The target is a bacterial ABM domain-containing protein, possibly a single domain of it, with this sequence: MPVTLINVFSVPHTKEAEFVQWWQEVKEHITKQEGFISGKFHTSIKPDSKFNYINVALWENEEVYWKAYEKSVTPMKAKLGELGVEMTPALYHVAFEY

The starting binder is a nanobody (VHH) of 122 residues: QVQLQESGGGLVQPGGSLRLSCAASGFTDITKQESWVRQAPGEGREWVSSIYPVFGTTYYADSVKGRFTIARDNVKNTLYLLMDSLKSDDTAVYYCAKLAIVVSSNEVIVYWGQGTQVTVSS

Here is the predicted structure of the unmutated complex.
Amino acid sequence: MPVTLINVFSVPHTKEAEFVQWWQEVKEHITKQEGFISGKFHTSIKPDSKFNYINVALWENEEVYWKAYEKSVTPMKAKLGELGVEMTPALYHVAFEY
Amino acid sequence: QVQLQESGGGLVQPGGSLRLSCAASGFTDITKQESWVRQAPGEGREWVSSIYPVFGTTYYADSVKGRFTIARDNVKNTLYLLMDSLKSDDTAVYYCAKLAIVVSSNEVIVYWGQGTQVTVSS
Repeated sequence: MPVTLINVFSVPHTKEAEFVQWWQEVKEHITKQEGFISGKFHTSIKPDSKFNYINVALWENEEVYWKAYEKSVTPMKAKLGELGVEMTPALYHVAFEY
Repeated sequence: QVQLQESGGGLVQPGGSLRLSCAASGFTDITKQESWVRQAPGEGREWVSSIYPVFGTTYYADSVKGRFTIARDNVKNTLYLLMDSLKSDDTAVYYCAKLAIVVSSNEVIVYWGQGTQVTVSS
């Protein structure tokens, strides 16, 4: 059963450019992993949004997502710490559509 | 294709003023943030100032607050840094950066200029 990844980021305004470069590198690797379906990377409209970047993606199941995370994200997490970026990924089912 | 070109650098005496410009060509996408970053010889890059063009919100490093002003001309799509009360430790190459939302590819991309030298010496 497909799952929805919602990964919310809090990125310091002084580090947005470096963070976007980090995301570009992660994206190139993770979109090639087994079970990836699609994704949209969002940036906030207002400068003072608590979560100024949000990734929303579809994966075939929970297991393939976490395998891809360990291959593509985990090796690059040290850079996020250097930038002061907070990241909170979680998986969701669709409750209903409207 | 977006290209950024800085200009307006040069040699100036302490206490002097300069205006840096960053002209963007071929830019039709949404600009989220524009920034000035500087690099002194033998040092890492230091963030100087940013503007969020849609809201006009501006931010400054403590080292330049009250002396530098970031501004943009929306018609010319040009970013400015007005530098007053220049000090010798403001000597650096100044780069502009534009953080853009590229509609055709649904991506957020950073563009960097090539830099302009500012030298403050007596």

Residues are numbered sequentially along each chain, with no antibody numbering scheme. Every structure and every verdict on binding here comes from computation, and none from experiment.

The site combines a helix, carrying target Glu16, Ala17, Val20 and Gln24, with neighbouring strand residues such as Thr43. Two target loops flank it, one holding His13 and Thr14, the other running from Ser44 to Pro47. In the starting model, the binder's CDR1 makes polar contacts, CDR2 lies against both loops, and CDR3 covers the helix. Framework residues Trp47 and Trp112 rest on target Thr14 and Ala17, respectively. Each candidate carries swaps in the binder and is compared with the incumbent, the best design so far.

The first candidate pairs Phe55Ile in CDR2 with Val110Tyr in CDR3. Phe55 lies against target Lys46 and Pro47, and Val110 against target Ala17 and Val20. The pair comes out behind in the prediction, and the model cannot place it reliably. A tyrosine may be too bulky against the helix, but either swap could be responsible.

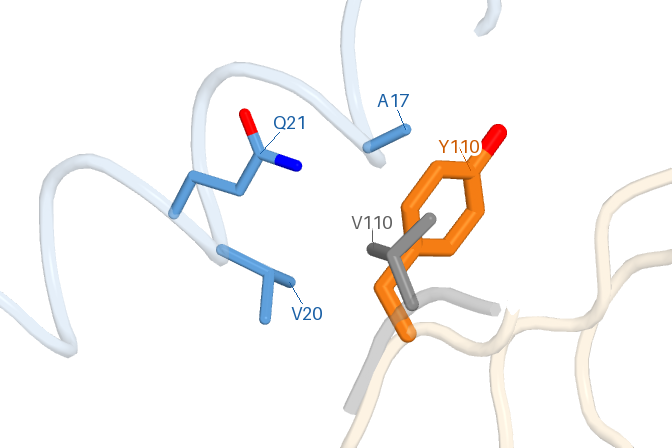
Val110Tyr is shown near target Ala17, Val20 and Gln21, with the old side chain gray, the new one orange and the target's residues blue. Only one of the repeated predictions is pictured each time, with dashes for its possible hydrogen bonds; the description keeps to bonds found in a majority of the models.

Next, Phe55Glu replaces the ring beside target Lys46 and Pro47 with an acid, while Tyr59Gly removes the ring resting on target His13. The ranking is about unchanged, so the starting design stays. Glu55 still touches target Pro47, Gly59 has no lasting contact, and binder Tyr52 loses its packing against target His13 and Glu16. Binder Val110 and Trp112 pick up contacts with target Gln24 and Glu18, so gains and losses may cancel.

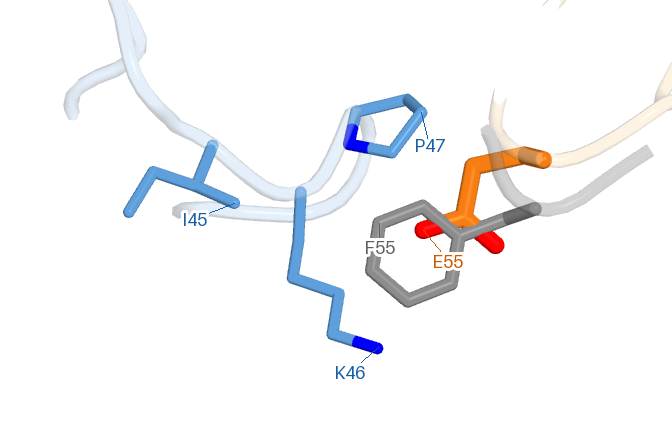
Phe55Glu is shown beside target Ile45, Lys46 and Pro47.

Tyr52Ser shortens a CDR2 residue that sits against target His13, Glu16 and Pro47 and hydrogen-bonds to that glutamate. This candidate ranks worse. No dependable pose emerges, but serine presumably can neither fill the ring's space nor carry its hydroxyl as far.

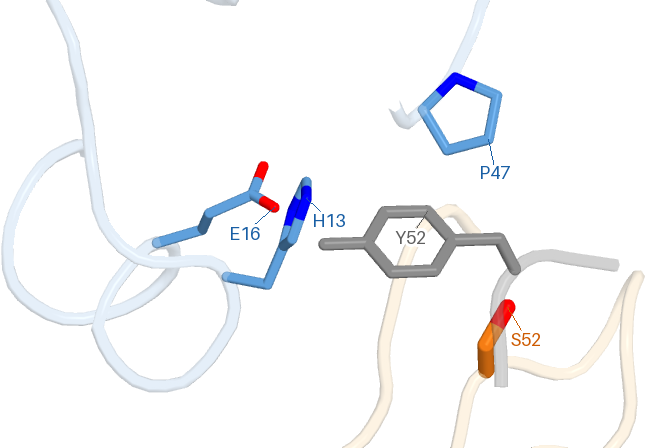
Tyr52Ser appears among target His13, Glu16 and Pro47.

Tyr52Ser then comes with Leu99Phe, which enlarges a CDR3 residue touching target Glu16 and Val20. By the model, this candidate is far less likely to bind than the incumbent, and its placement is uncertain. Since the drop exceeds that of Tyr52Ser alone, the phenylalanine probably adds a cost, perhaps by crowding the helix.

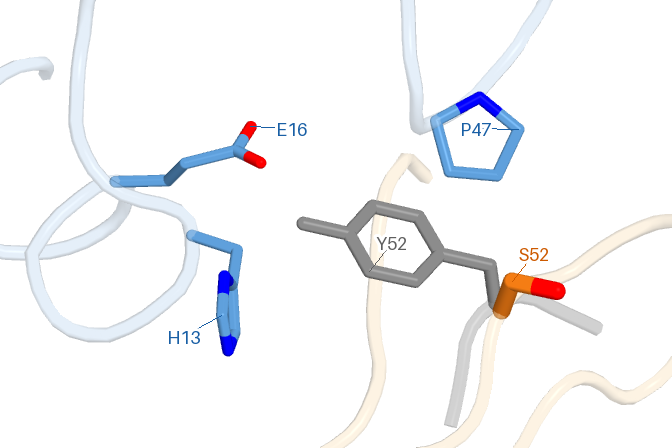
Tyr52Ser is drawn near target His13, Glu16 and Pro47, with the variant laid onto the earlier design's pose.

Leu99Asn makes the same contact with target Glu16 and Val20 polar, and Glu107Arg reverses a charge that forms a salt bridge with target Lys27. The prediction comes out roughly level, and neither swap is kept. The binder adopts a different pose in which neither new residue holds a steady contact, so the tie says little about what these positions tolerate in the original arrangement.

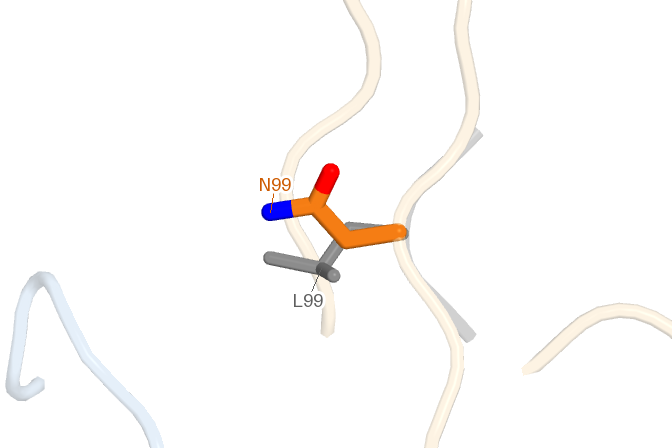
Leu99Asn is shown with the old binder laid onto the new pose and no target residue close enough to draw.

Another candidate combines Tyr52Arg, at the ring between target His13, Glu16 and Pro47, with Ile101Val, which trims a CDR3 contact with target Thr43. The modelled interaction gets weaker, and no pose is trustworthy. Arginine could in principle pair with target Glu16, but a flexible chain may be a poor substitute for a flat ring. The valine's share is unknown.

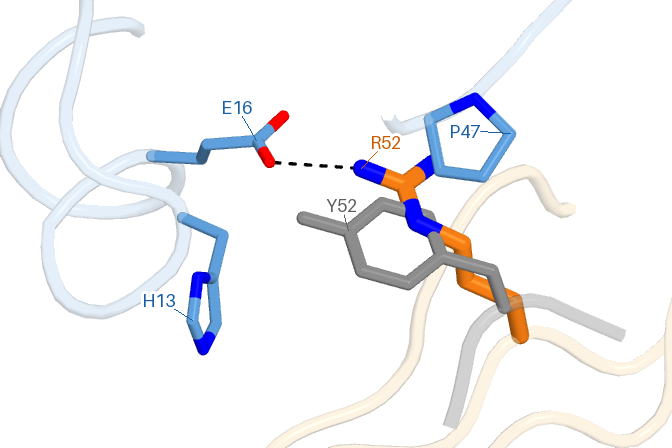
Tyr52Arg is shown with target His13, Glu16 and Pro47.

Phe55Asp, on its own, puts a short acid where the ring meets target Lys46 and Pro47. It comes out far ahead in the prediction and becomes the incumbent. Asp55 keeps the contact with target Pro47, while binder Val54 now reaches target Ile45 and binder Thr57 reaches Pro47. A smaller residue seems to let CDR2 settle against the target loop. Negative charge near target Lys46 may also help, although no salt bridge appears.

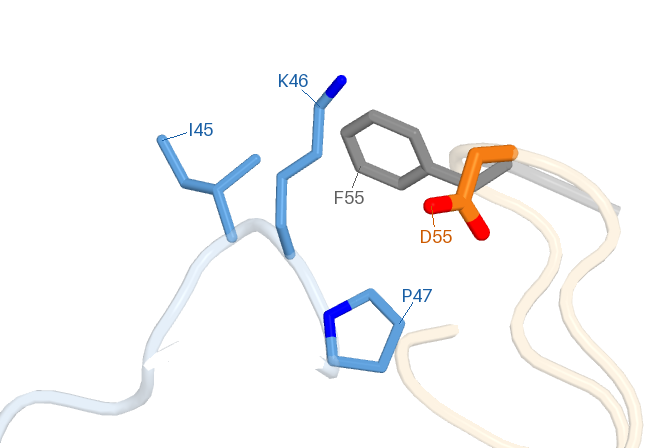
Phe55Asp sits alongside target Ile45, Lys46 and Pro47.

On that background come Leu99Ile and Val108Phe. Leu99 touches target Glu16 and Val20, while Val108 touches Val20 and makes a backbone hydrogen bond to target Gln24. The modelled interaction gets stronger, and both swaps carry forward. Ile99 adds target Ala17, and Phe108 extends to target Phe41, Thr43 and Tyr53. Binder Lys32 gains hydrogen bonds to target Ser44, though binder Ile101 leaves target Thr43 and binder Glu107 loses its salt bridge. Broader hydrophobic coverage plausibly explains the gain, but neither swap can claim it alone.

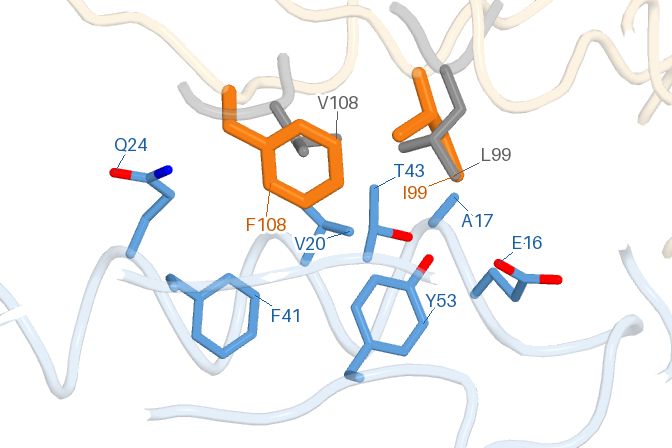
Val108Phe and Leu99Ile are shown with target Glu16, Ala17, Val20, Gln24, Phe41, Thr43 and Tyr53.

Phe108Leu exchanges the ring lying on target Val20, Phe41, Thr43 and Tyr53 for a branched aliphatic chain. It ranks better and takes over as incumbent. Leu108 gives up target Thr43 but keeps the other contacts and the backbone hydrogen bond. The contacts alone do not explain the gain, though leucine may fit this hydrophobic patch with less strain.

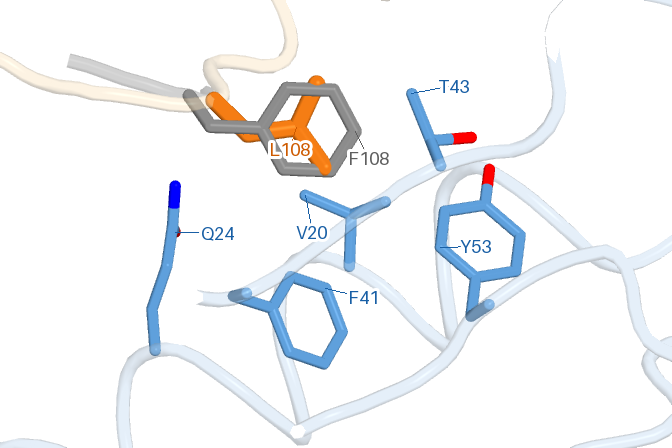
Phe108Leu is drawn among target Val20, Gln24, Phe41, Thr43 and Tyr53.

With Asp55Tyr, an aromatic residue replaces the acid touching target Pro47. The candidate falls far behind in the prediction. Tyr55 covers target Lys46 and Pro47, much as phenylalanine does, but binder Val54 loses target Ile45 and binder Leu108 shifts from target Phe41 and Tyr53 to Thr43. The salt bridge from binder Glu107 returns without rescuing it. A ring here apparently disturbs how the whole binder sits.

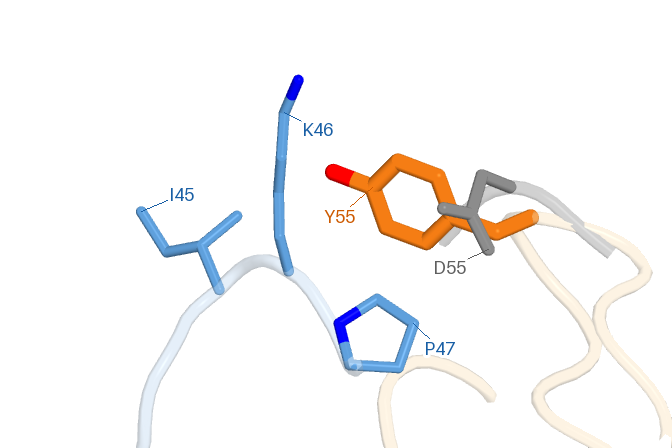
Asp55Tyr appears next to target Ile45, Lys46 and Pro47.

Val54Tyr and Val110Leu enlarge two valines, the first resting on target Ile45 and the second on target Ala17 and Val20. Together they rank far worse. Tyr54 adds target Lys46, but Leu110 retains only Ala17, and binder Lys32 loses its salt bridge to target Glu16. Binder Thr57 and Leu108 also lose contacts. Extra bulk at either position may prop the surfaces apart.

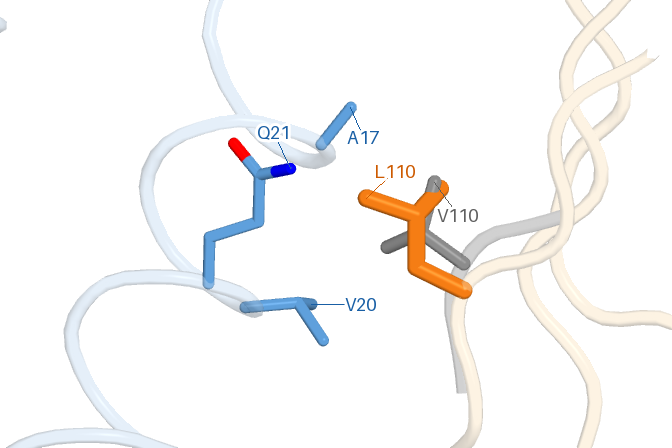
Val110Leu is shown by target Ala17, Val20 and Gln21.

In CDR1, Gln33His changes a residue that hydrogen-bonds to the backbone of target His13 and leans on target Glu16. The modelled interaction gets much weaker. His33 only grazes those residues, which suggests that a rigid ring cannot position a hydrogen-bond donor where glutamine's flexible amide does.

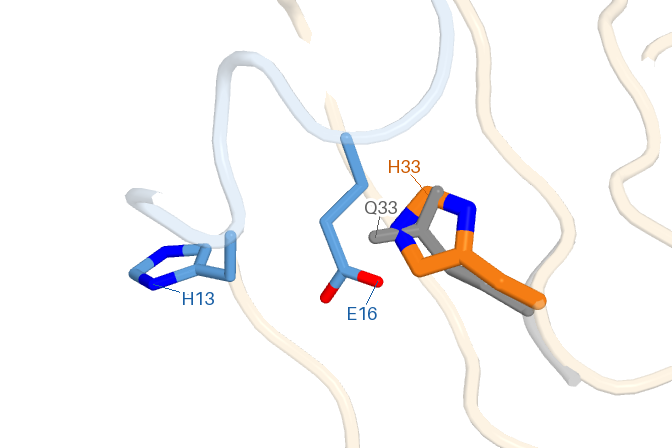
Gln33His is drawn with target His13 and Glu16.

Asp55Thr removes the charge beside target Pro47, and Ile99Asn puts an amide where isoleucine meets target Glu16 and Ala17. The model finds this pair far less likely to bind. Both new residues make only glancing contact, binder Val54 leaves target Ile45, and binder Lys32 loses its salt bridge to target Glu16 and its hydrogen bond to Thr43. Lost charge, lost hydrophobic packing or both could be the cause.

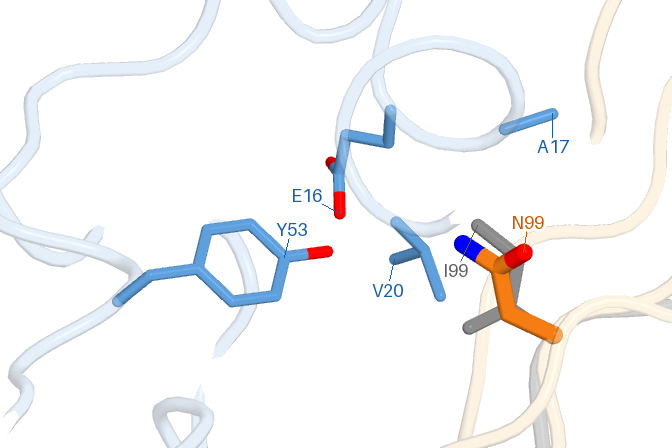
Ile99Asn is shown near target Glu16, Ala17, Val20 and Tyr53.

Lys32Ser shortens the CDR1 lysine that forms a salt bridge with target Glu16 and hydrogen-bonds to target Thr43 and Ser44, including the latter's backbone. It ranks far worse. Ser32 merely brushes target Thr43, and new contacts elsewhere, including a hydrogen bond from binder Gln33 to target Glu16, do not compensate. Serine probably lacks the reach and charge to link the target's helix and loop.

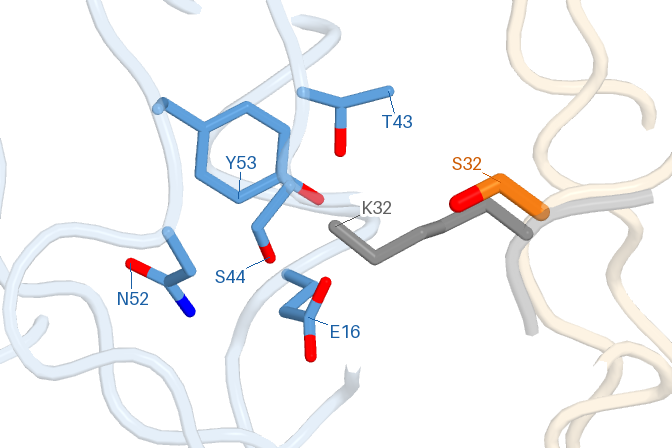
Lys32Ser appears with target Glu16, Thr43, Ser44, Asn52 and Tyr53.

Tyr59Gly takes the ring off target His13, while Leu108Trp enlarges the residue against target Val20, Phe41 and Tyr53. This candidate comes out far behind in the prediction, without a reliable pose. Tyr59Gly is also part of an earlier tie, so suspicion leans toward an oversized tryptophan, though the backgrounds differ and neither swap is isolated.

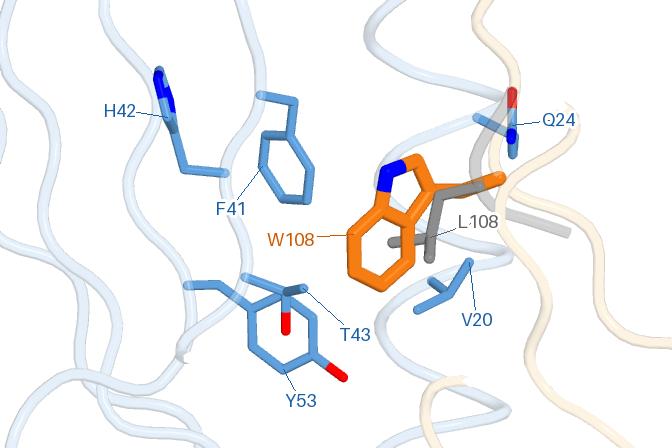
Leu108Trp is drawn among target Val20, Gln24, Phe41, His42, Thr43 and Tyr53.

Tyr52Val removes the ring at target His13, Glu16 and Pro47, and Leu108Tyr adds one at target Val20, Phe41 and Tyr53. Binding becomes far less likely, by the model. With no credible pose there are no contacts to read, but the result agrees with the other candidates that lack binder Tyr52.

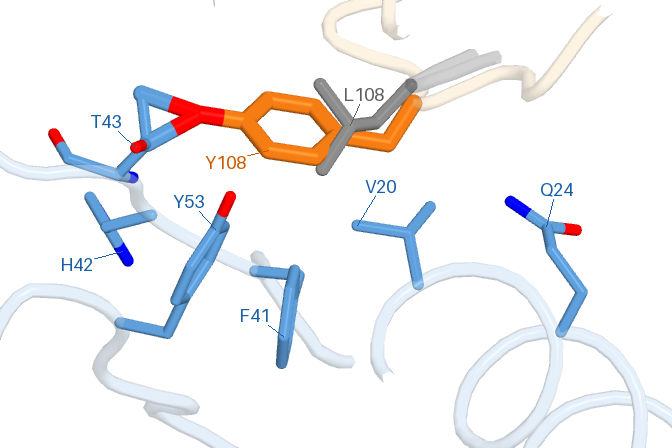
Leu108Tyr is shown with target Val20, Gln24, Phe41, His42, Thr43 and Tyr53.

Lys32Gln puts a fairly long, neutral side chain in place of the lysine bonded to target Glu16, Thr43 and Ser44. The modelled interaction weakens sharply. Gln32 rests on target Thr43 without any of those polar bonds, and binder Gln33 again picks up a hydrogen bond to target Glu16. Taken with Lys32Ser, this suggests that the position needs a positive charge at lysine's full reach.

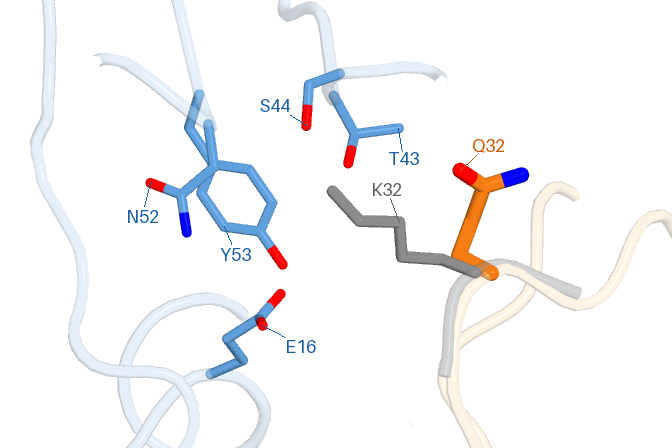
Lys32Gln sits near target Glu16, Thr43, Ser44, Asn52 and Tyr53.

Tyr52Leu offers an aliphatic side chain where tyrosine contacts target His13, Glu16 and Pro47. It ranks far worse. Leu52 scarcely reaches target Pro47, the hydrogen bond to Glu16 is gone, and binder Val54, Asp55 and Thr57 all lose their hold on the target loop. The tyrosine appears to position much of CDR2, which hydrophobicity alone does not achieve.

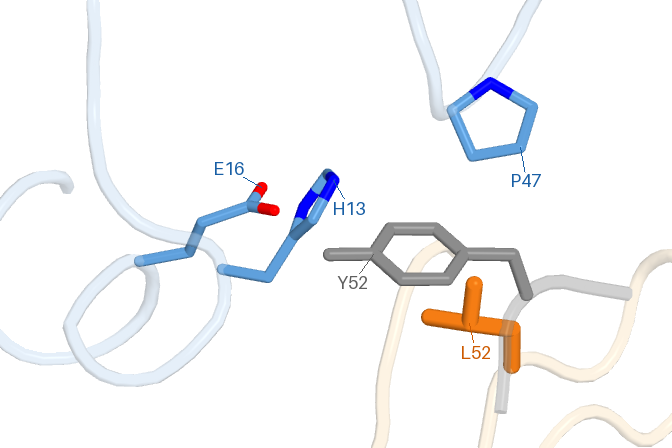
Tyr52Leu is shown among target His13, Glu16 and Pro47.

Tyr59Arg changes the residue on target His13, and Leu108Tyr the one on target Val20, Phe41 and Tyr53. The prediction puts this pair far behind. Arg59 still touches target His13. Tyr108 hydrogen-bonds to target Thr43 and Tyr53, but loses Phe41 and the backbone bond to target Gln24. New hydrogen bonds may not repay a poorer hydrophobic fit, although the arginine could also contribute.

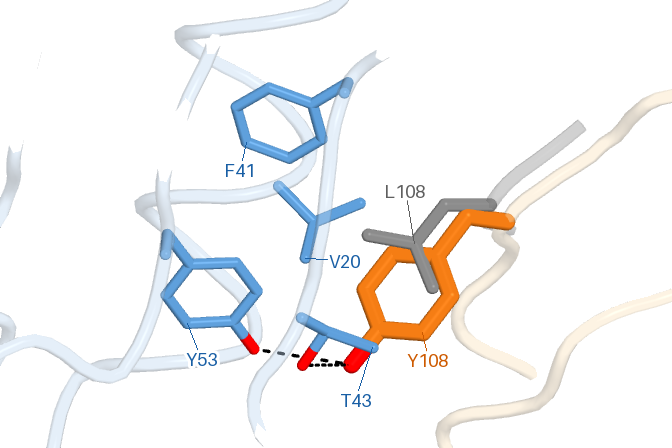
Leu108Tyr appears beside target Val20, Phe41, Thr43 and Tyr53.

The best design overall carries Phe55Asp, Leu99Ile and Val108Leu, the last by way of phenylalanine. It ranks far better than the start, and its interface is predicted with confidence. Its sequence is: QVQLQESGGGLVQPGGSLRLSCAASGFTDITKQESWVRQAPGEGREWVSSIYPVDGTTYYADSVKGRFTIARDNVKNTLYLLMDSLKSDDTAVYYCAKIAIVVSSNELIVYWGQGTQVTVSS

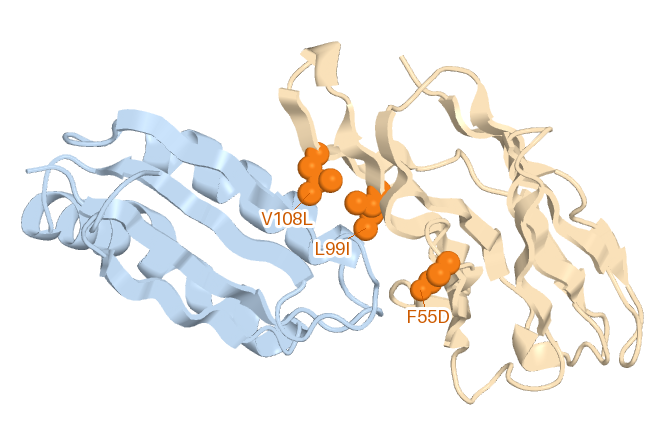
The whole final complex is shown with the target pale blue, the binder pale orange and the side chains that differ from the start as orange spheres.

Against this target, the predictions favor a precise polar centre surrounded by close packing. Binder Lys32 supplies a long, positive side chain linking target Glu16 to Thr43 and Ser44. Binder Gln33 offers an amide to the backbone of target His13, and binder Tyr52 sets a ring between target His13 and Pro47 while hydrogen-bonding to Glu16. Every single swap tried at these three binder positions lowers the ranking.

Along the target loop from Ile45 to Pro47, the model prefers a short acid, aspartate, at binder position 55, with Val54 and Thr57 packed alongside. In CDR3 it favors aliphatic residues of modest size: Leu108 against target Val20, Phe41 and Tyr53, and binder Ile99 and Val110 on the helix. The evidence for binder positions 54, 99 and 110 comes only from paired swaps, as does that for keeping Tyr59 on target His13. The salt bridge from binder Glu107 appears dispensable.

The predictions argue against aromatic rings at binder position 55 and, less cleanly, against extra bulk at 54, 99 or 110 and tyrosine or tryptophan at 108. A side chain that gains contacts of its own can still rank worse when its neighbours lose theirs, so the favored residues are those that let all three CDRs sit on the target together.